How does an antibody grip a helical surface where charged arginines lie among small and greasy side chains? The site considered here, on a flavin reductase from Micromonospora (possibly just one domain of it), asks a binder to cover nonpolar patches without leaving charges stranded.

Target sequence: MWTCDACGRDWPCPATRATPTDAARRATLIPEFSRITRRAIRDLRGRPGGPDPIAIVRRFLWFLPLTDEEARAVALRLR

Starting antibody Fv: VH: EVQLLESGGGLVQPGGSLRLSCAASGFTVFILYQMWVRQAPGKGLEWVSGIPFFISEPVYADSVKGRFTISRDNSKNTLYLQMNSLRAEDTAVYYCAYPDDDFDSGGVMNIWGQGTMVTVSS VL: DIQMTQSPSTLSASVGDRVTITCRASQSISDYLAWYQQKPGKAPKLLIYKASTLASGVPSRFSGSGSGTEFTLTISSLQPDDFATYYCQQYYSLYTFGQGTKVEIK

Here is the predicted structure of the unmutated complex.
Amino acid sequence: MWTCDACGRDWPCPATRATPTDAARRATLIPEFSRITRRAIRDLRGRPGGPDPIAIVRRFLWFLPLTDEEARAVALRLR
Amino acid sequence: EVQLLESGGGLVQPGGSLRLSCAASGFTVFILYQMWVRQAPGKGLEWVSGIPFFISEPVYADSVKGRFTISRDNSKNTLYLQMNSLRAEDTAVYYCAYPDDDFDSGGVMNIWGQGTMVTVSS
Amino acid sequence: DIQMTQSPSTLSASVGDRVTITCRASQSISDYLAWYQQKPGKAPKLLIYKASTLASGVPSRFSGSGSGTEFTLTISSLQPDDFATYYCQQYYSLYTFGQGTKVEIK
């Protein structure tokens, strides 16, 4: 499920979110976490009462400074 | 099978310009990230540029910043590299590459084209 | 900028040998390290990502290890198909390849 084994909180946990995310780091995080986000949308949307896909994008792509319009577009693209 | 085909290479004088294309074909292609990697004759691999599919955040190696522009045309499923102010050290085979959406590759590029040769020479 | 240094630059080996190639990063890259194989006239092929995870379809004689700044690629029993050039690549901050290691027949 989408919880951190080390700390027991929802993943990405505070330790993961504290990772530095400058432009050079984001370039390599984007391909990895886009694939993770797509899987999370599939996993979390398929449950009763699951979160809005935009909320999933903001949770798993926390390091991207997305506008509301961009976040919606990413959520639609990754479905 | 997904296939990448680079084109647009050739011979150009220093200071000149060239635009490379990378066309993707095959089954339903779901491309999250695309990049250019080059290899000078007899030398090693060098990452050049990358771009995410769904947001406009291109990144460049320092050696090409300000001279090269990566872009894509999603309607044609094609990646571009506009190369300006070309130098002799830009002479290389240029590959496009992206991660395989069908298998986990950890976000690294495991699908590559055949390459296109760019020669910058007087 | 993160520099990647491979050693050795060239390695002579026989079929059946155990081959070890090392890659050292100029700063910690955690486990964000990939290995590629390249044969003359061909595009690179991904072997390993996240330091130790075999890519799909890669023979089990290939293995990777390491974290932080020092990484190894091991071929447990070299086969004729394994004579090639190998590159490490960090993908922690942008992308940087090592200079390559050519594995030649002894």
């Amino acid at each position: 499920m989408w919880t951190c084994d080390a700390c027991g909180r929802d993943w990405p946990c505070p330790a993961t979110r504290a990772t530095p995310t400058d432009a050079a780091r984001r370039a390599t995080l984007i391909p990895e976490f886009s694939r993770i986000t797509r899987r999370a949308i599939r996993d979390l949307r398929g449950r009763p009462g699951g979160p809005d896909p935009i909320a999933i994008v903001r949770r798993f792509l926390w390091f991207l400074p997305l506008t509301d319009e961009e976040a919606r577009a990413v959520a639609l693209r990754l479905r | 099978e997904v296939q990448l085909l680079e084109s647009g290479g050739g011979l150009v004088q220093p200071g000149g310009s060239l635009r490379l294309s990378c066309a993707a074909s095959g089954f339903t292609v779901f491309i999250l990230y695309q990049m250019w990697v080059r290899q000078a004759p007899g030398k090693g691999l060098e990452w050049v540029s990358g771009i995410p599919f769904f947001i406009s955040e291109p990144v460049y190696a320092d050696s090409v910043k300000g001279r090269f522009t990566i872009s894509r045309d999603n309607s044609k499923n094609t990646l571009y590299l506009q190369m300006n102010s070309l130098r002799a050290e830009d002479t290389a085979v240029y590959y496009c590459a992206y991660p395989d959406d069908d298998f986990d590759s950890g976000g690294v590029m495991n699908i590559w084209g055949q390459g296109t040769m760019v020669t910058v020479s007087s | 900028d993160i520099q990647m240094t491979q050693s050795p630059s060239t390695l002579s080996a026989s079929v059946g040998d155990r081959v070890t190639i090392t890659c050292r990063a100029s700063q910690s890259i955690s486990d964000y390290l990939a290995w590629y194989q390249q044969k003359p006239g061909k595009a690179p092929k991904l072997l390993i990502y996240k330091a130790s995870t075999l890519a799909s379809g890669v023979p089990s004689r290939f293995s990777g290890s390491g974290s932080g700044t020092e990484f190894t690629l091991t071929i447990s029993s070299l086969q004729p198909d394994d004579f090639a050039t190998y590159y490490c690549q960090q993908y922690y901050s942008l992308y940087t390849f090592g200079q390559g290691t050519k594995v030649e027949i002894k």

Residues are numbered sequentially along each chain, not by an antibody scheme. Every structure and every effect on binding below is a computed judgment from a model, not a measurement. Each candidate mutates the incumbent, the best design so far, and is compared with it.

## Candidate 1: heavy-chain F54Y

Problem: Heavy-chain F54, in CDR-H2, rests against target S34 and V74. What does adding a hydroxyl do?

Solution: The mutation is computed to be favorable and joins the incumbent. Y54 keeps those contacts, hydrogen-bonds to S34 and reaches target R77 and L78. Pairing the serine while retaining the ring probably outweighs losses elsewhere, including the salt bridge from heavy-chain E57 to target R26.

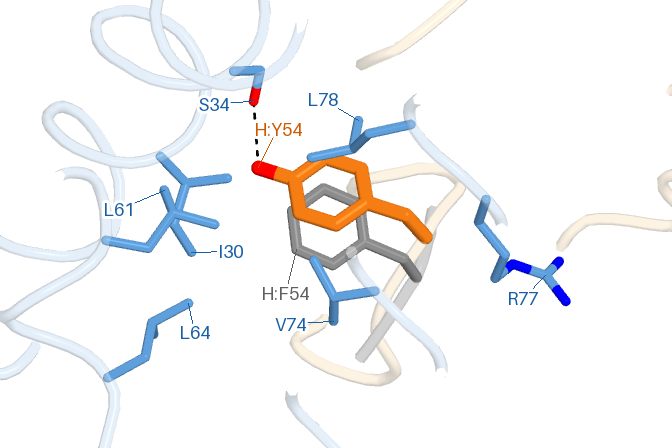
Heavy-chain F54Y near target S34, V74, R77 and L78, with the old side chain gray, the new one orange and target residues blue. Dashes in these pictures mark polar contacts in a single prediction; the discussion ignores those that don't recur across predictions.

## Candidate 2: heavy-chain F30L and Y54N

Problem: Heavy-chain F30, in CDR-H1, touches target R38 and L78, while Y54 lies across S34, V74, R77 and L78. Can smaller side chains replace both rings?

Solution: This is a far poorer predicted binder, and the model cannot place it reliably. Lost aromatic surface is a plausible cause, though neither mutation can be blamed individually.

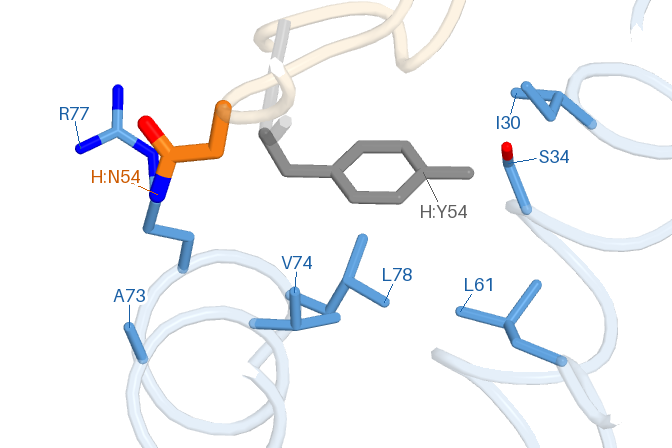
Heavy-chain Y54N, overlaid on the earlier pose, near target S34, V74, R77 and L78.

## Candidate 3: heavy-chain P99A and F103I

Problem: In CDR-H3, heavy-chain P99 makes a backbone hydrogen bond with target R35, and F103 contacts target I36 and R39. How much do these side chains matter?

Solution: The pair is predicted to be tolerated, with no gain, so the incumbent stays. A99 has no lasting contact, but I103 makes a backbone hydrogen bond with R35. The loop seems able to meet that arginine in different ways.

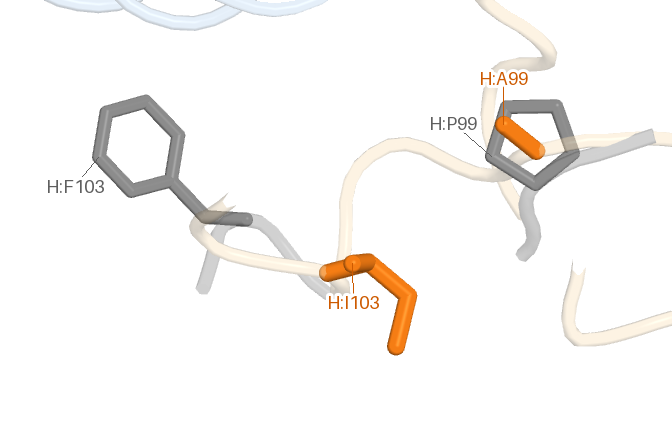
Heavy-chain F103I and P99A, with the old binder overlaid on the new pose and no target residue near enough to draw.

## Candidate 4: heavy-chain F53I and light-chain L94F

Problem: Heavy-chain F53 leans on target R77. Light-chain L94, in CDR-L3, touches target A24 and shares a backbone hydrogen bond with it. What happens when one position loses a ring and the other gains one?

Solution: The candidate is much less likely to bind, by the model. No trustworthy pose emerges, so contacts cannot reveal which mutation is responsible.

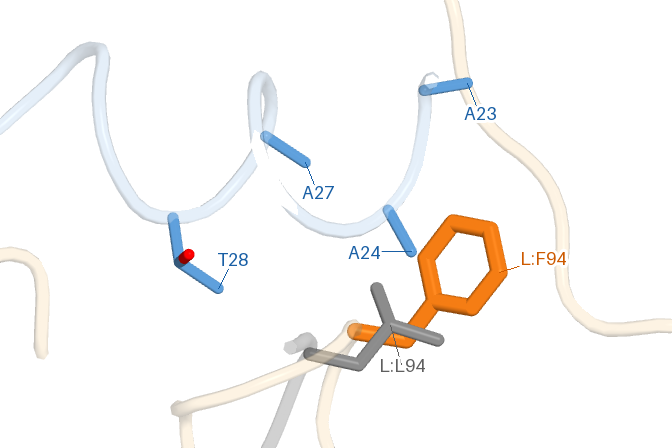
Light-chain L94F beside target A23, A24, A27 and T28.

## Candidate 5: heavy-chain Y33W and light-chain Y95E

Problem: Heavy-chain Y33 covers target I30 and P31, and light-chain Y95 sits against target T28. How do a larger ring and an acid fare here?

Solution: Together they are predicted to be severely damaging, leaving the binding mode uncertain. Tryptophan might crowd its patch, or glutamate might put an unpaired charge against the helix.

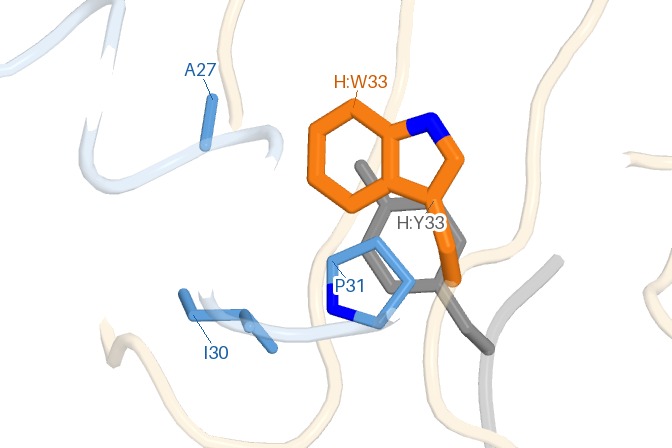
Heavy-chain Y33W, overlaid on the earlier pose, near target A27, I30 and P31.

## Candidate 6: heavy-chain V29E and E57Y

Problem: Heavy-chain V29 has no consistent target contact, and E57 only grazes target I30. What follows from adding an acid in CDR-H1 and trading one for a ring in CDR-H2?

Solution: The result is a better predicted binder and becomes the incumbent. E29 makes a backbone hydrogen bond with target R38, while Y57 hydrogen-bonds to target R26 and lies against I30 and L64. Tyrosine appears to suit this mixed polar and greasy spot, but either mutation could supply the gain.

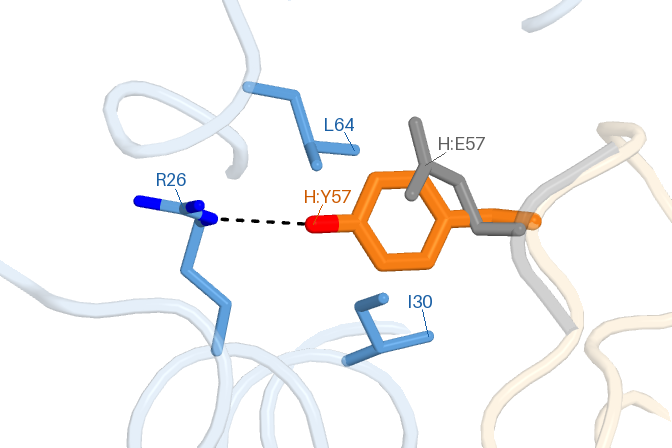
Heavy-chain E57Y among target R26, I30 and L64.

## Candidate 7: light-chain L94W

Problem: Light-chain L94 meets target A24 through both side chain and backbone. What does a much larger residue change?

Solution: The mutation is computed to be neutral and is not kept. W94 preserves the backbone bond and spreads over target A23, A24 and A27. These alanines apparently leave room for it, though the extra contact brings no clear benefit.

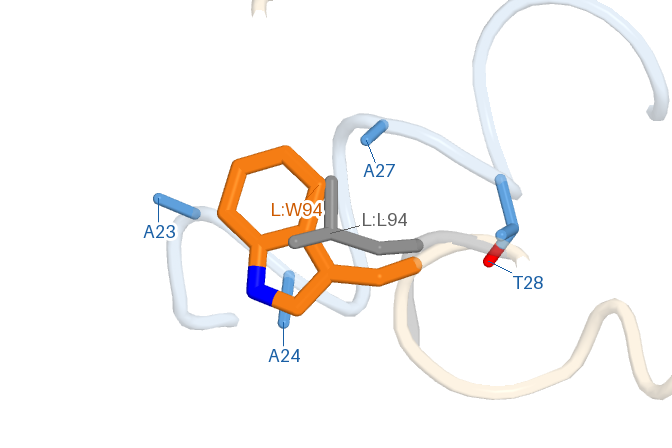
Light-chain L94W beside target A23, A24, A27 and T28.

## Candidate 8: heavy-chain F53D

Problem: Heavy-chain F53 now only brushes target R77. How does an acid compare?

Solution: Aspartate is predicted to be tolerated, without displacing the incumbent. D53 also hardly meets R77, suggesting a peripheral position. Elsewhere, heavy-chain E29 trades its backbone bond for salt bridges to target R38 and R42.

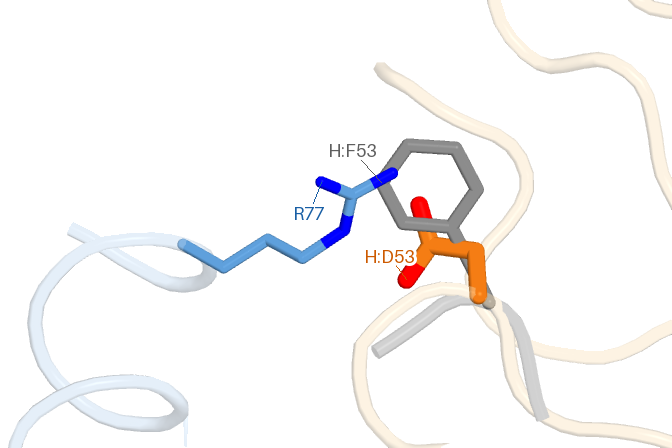
Heavy-chain F53D near target R77.

## Candidate 9: heavy-chain Y33A and light-chain L94F

Problem: Heavy-chain Y33 covers target I30 and P31, and light-chain L94 touches target A24. Can bulk move from one position to the other?

Solution: The exchange is computed to be strongly unfavorable. A33 retains P31 but loses I30, while F94 makes the same contacts as the tolerated tryptophan. That casts suspicion on the missing tyrosine, although L94F appears only in poorly faring pairs and is not cleared.

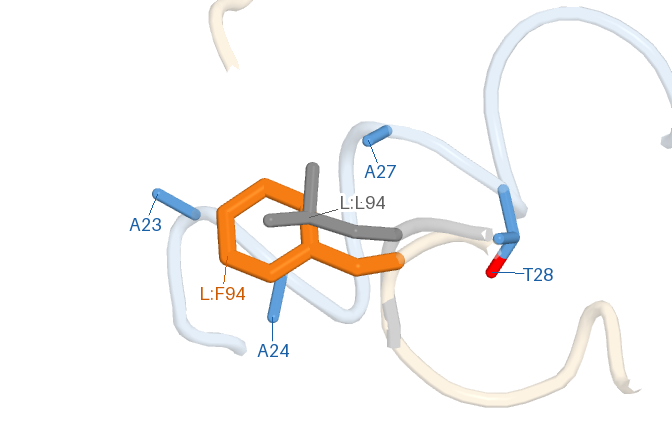
Light-chain L94F next to target A23, A24, A27 and T28.

## Candidate 10: heavy-chain F103Q

Problem: Heavy-chain F103 has only a glancing contact with target R35 in this incumbent. Does a polar replacement matter?

Solution: The candidate is about as likely to bind, by the model, and the incumbent stands. Q103 likewise just skims R35, so the ring probably contributes little.

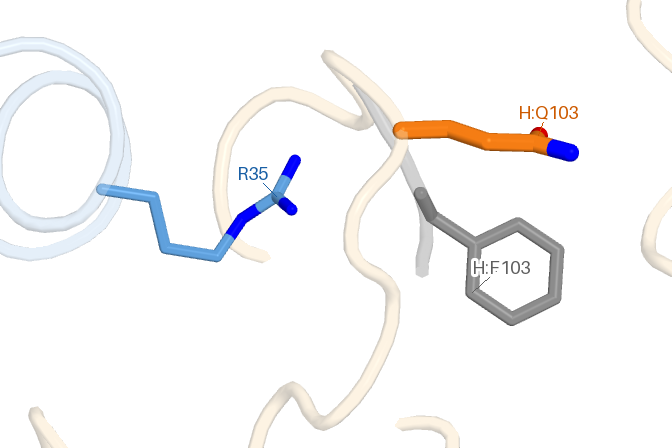
Heavy-chain F103Q near target R35.

## Candidate 11: heavy-chain Y33R and light-chain Y92S

Problem: Heavy-chain Y33 contacts target I30 and P31. Light-chain Y92 rests on target R25 and makes backbone hydrogen bonds with R25 and T28. Can arginine and serine take over?

Solution: This is a much poorer predicted binder, with no dependable pose. Arginine may sit badly on a nonpolar patch, and serine offers little surface to R25, but their effects are entangled.

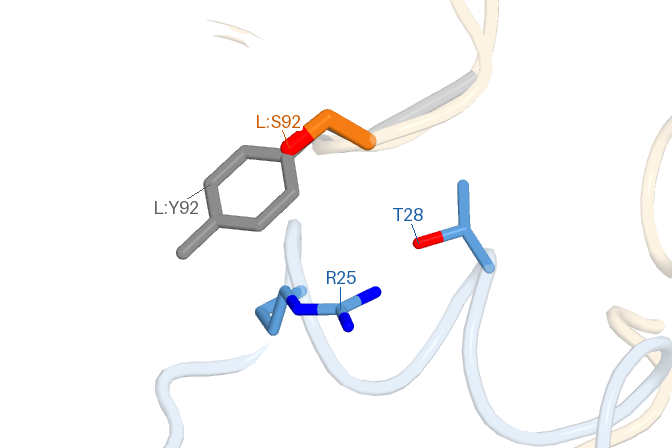
Light-chain Y92S, overlaid on the earlier pose, near target R25 and T28.

## Candidate 12: heavy-chain D101N and G107S

Problem: Heavy-chain D101 lies against target R35 and makes a backbone hydrogen bond with it, while G107 skims target P31 and E32. What comes of removing a charge and adding a small side chain?

Solution: The pair is computed to be unfavorable. N101 keeps the bond but loses the packing, and S107 touches P31. Weaker attraction to R35 or the loss of glycine's flexibility could be responsible.

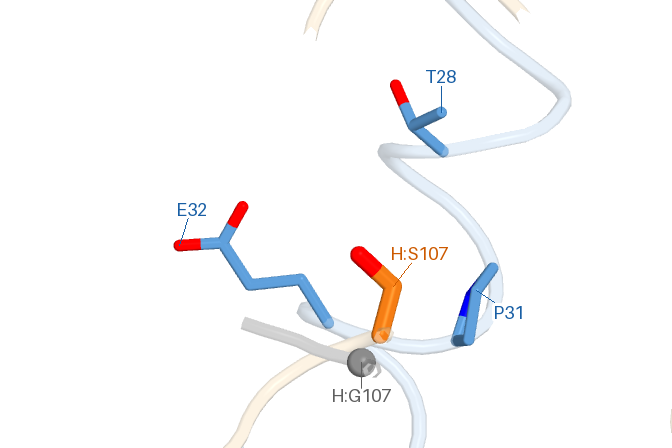
Heavy-chain G107S near target T28, P31 and E32.

## Candidate 13: heavy-chain S105N

Problem: Heavy-chain S105, in CDR-H3, makes no persistent contact with the target. What does a somewhat longer polar residue do?

Solution: Predicted binding is essentially unchanged, and the mutation is dropped. N105 finds no steady partner either, which probably explains the indifference.

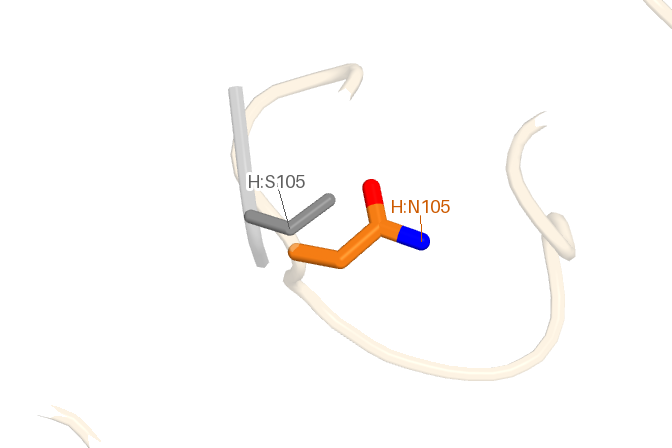
Heavy-chain S105N, with no target residue close enough to show.

## Candidate 14: heavy-chain F53Y and Y54G

Problem: Heavy-chain F53 grazes target R77, while Y54 touches S34, V74, R77 and L78 and hydrogen-bonds to S34 and, through backbone, R77. Can the tyrosine shift over by one position?

Solution: The shift is predicted to be damaging. Y53 settles against R77, but G54 keeps only the backbone bond. A neighboring ring apparently cannot cover the vacated patch.

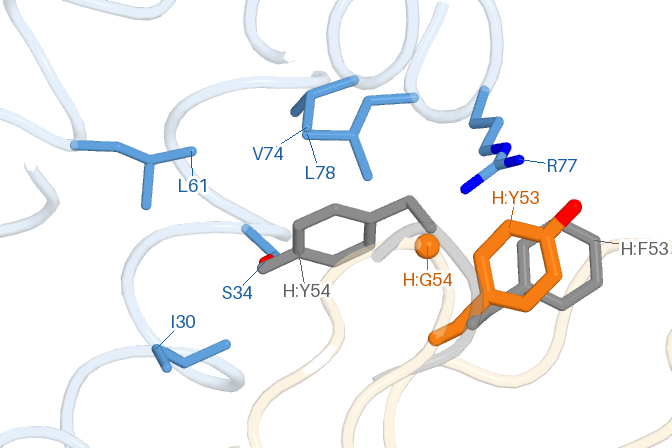
Heavy-chain Y54G and F53Y near target S34, V74, R77 and L78.

## Candidate 15: heavy-chain Y54E and Y57M

Problem: Heavy-chain Y54 spans target S34, V74, R77 and L78, and Y57 bonds to target R26 while touching I30 and L64. How do an acid and a flexible hydrophobe compare?

Solution: This candidate is less likely to bind, by the model. E54 forms a salt bridge with R77 and touches target A73 and V74, but gives up S34 and L78. M57 contacts R26 and I30 without the hydrogen bond or L64. The new charge pair seems not to repay these combined losses.

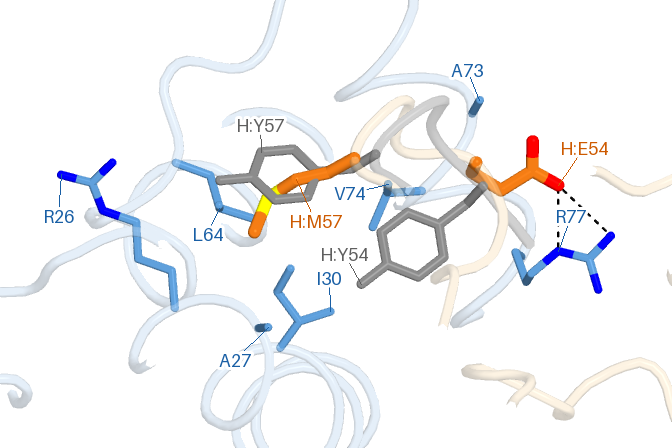
Heavy-chain Y54E and Y57M near target R26, I30, L64, V74 and R77, with the old binder overlaid on the new pose.

## Candidate 16: heavy-chain I55R and D102T

Problem: Heavy-chain I55 nestles against target V74, and D102 lightly touches target R35. What does a move toward positive charge do?

Solution: It is computed to be highly unfavorable. Neither new residue holds a contact, and heavy-chain Y54 loses its packing against target S34 and R77. Lost hydrophobic contact and a poorer charge match with the target's arginines are both plausible causes.

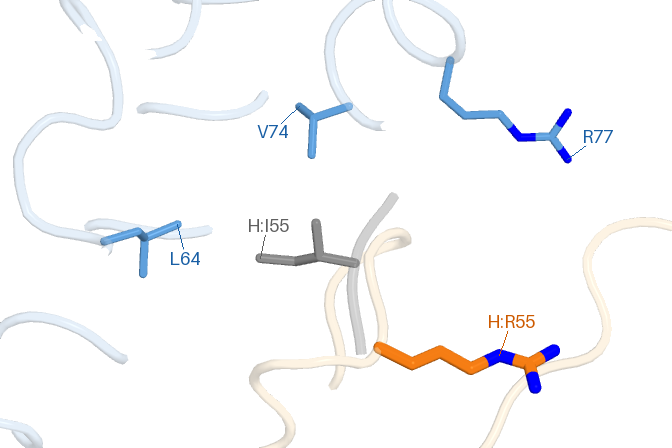
Heavy-chain I55R near target L64, V74 and R77.

## Candidate 17: light-chain L94W and Y95W

Problem: Light-chain L94 touches target A24, and Y95 touches target T28. What happens with adjacent tryptophans in CDR-L3?

Solution: The pair is predicted to be advantageous and enters the incumbent. W94 again covers target A23, A24 and A27, while W95 extends over A27, T28 and P31. Light-chain Y32 also gains a hydrogen bond to target R25. Since L94W alone is neutral, the gain likely comes from Y95W or from both rings covering these small residues together.

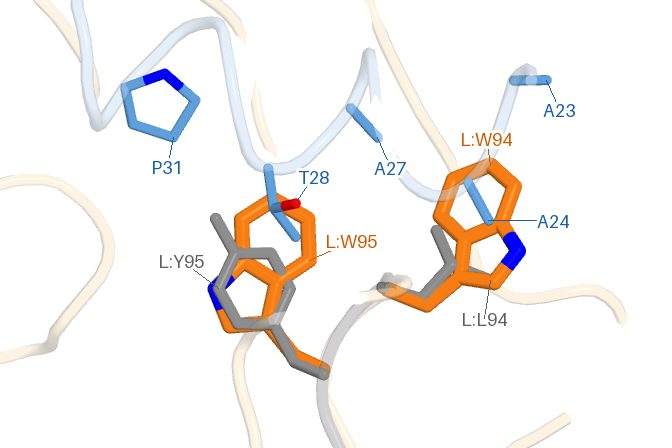
Light-chain L94W and Y95W along target A23, A24, A27, T28 and P31.

## Candidate 18: heavy-chain Y33R

Problem: Heavy-chain Y33 still lies over target I30 and P31. What does arginine do here with no accompanying mutation?

Solution: The design is a far poorer predicted binder, and its pose is unresolved. This mutation alone is enough, so it could also account for candidate 11. The nonpolar patch seems to need tyrosine's particular fit, since every candidate with tryptophan, alanine or arginine here fares very badly.

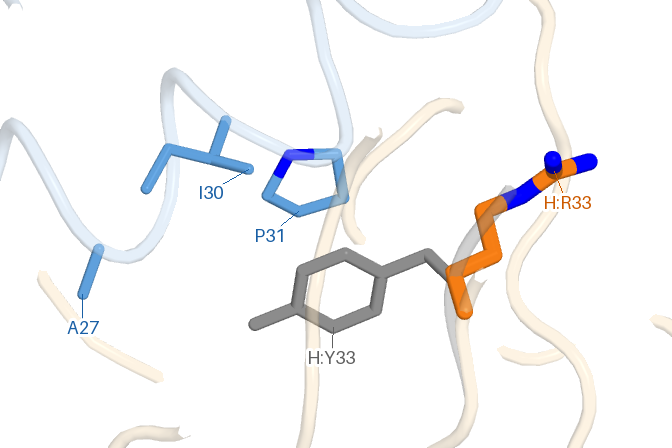
Heavy-chain Y33R, overlaid on the earlier pose, near target A27, I30 and P31.

## What the target wants

The best design comes from candidate 17 and carries heavy-chain V29E, F54Y and E57Y with light-chain L94W and Y95W. It is a far better predicted binder than the start, with a confidently modelled interface.

Final sequence: VH: EVQLLESGGGLVQPGGSLRLSCAASGFTEFILYQMWVRQAPGKGLEWVSGIPFYISYPVYADSVKGRFTISRDNSKNTLYLQMNSLRAEDTAVYYCAYPDDDFDSGGVMNIWGQGTMVTVSS VL: DIQMTQSPSTLSASVGDRVTITCRASQSISDYLAWYQQKPGKAPKLLIYKASTLASGVPSRFSGSGSGTEFTLTISSLQPDDFATYYCQQYYSWWTFGQGTKVEIK

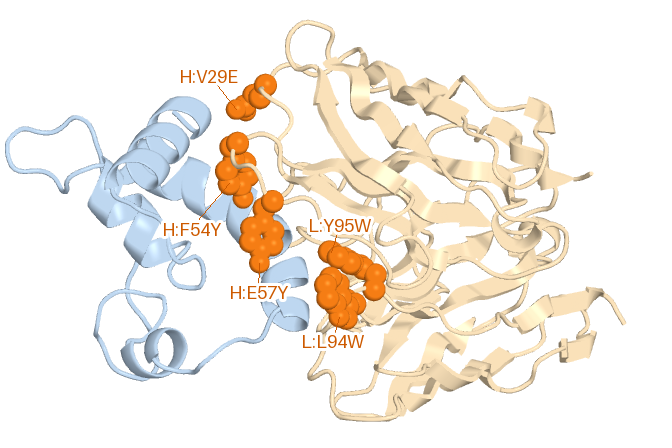
The whole final complex, with the target pale blue, the binder pale orange and side chains that differ from the start as orange spheres.

The predictions favor aromatic coverage of the target's helices, with polar groups placed where they find partners. On the heavy chain, that means Y33 over target I30 and P31, Y54 bonded to S34 and lying against V74, R77 and L78, and Y57 linking R26 with I30 and L64. On the light chain, tryptophans at 94 and 95 suit the target's small residues from A23 to P31, while Y32 and Y92 supply hydrogen bonds around R25, T28 and E32.

Acids appear to fit beside the target's arginines, with heavy-chain E29 pairing with R38 and R42 and D101 near R35, though neither is tested alone. Heavy-chain positions 53, 103 and 105 accept the polar replacements tried, without gain.

The clearest thing to avoid is arginine at heavy-chain 33. On the evidence of paired mutations, the predictions also discourage other replacements there, removing the ring at heavy-chain 54, and putting charge at heavy-chain 55 or light-chain 95, where nonpolar surface meets the target.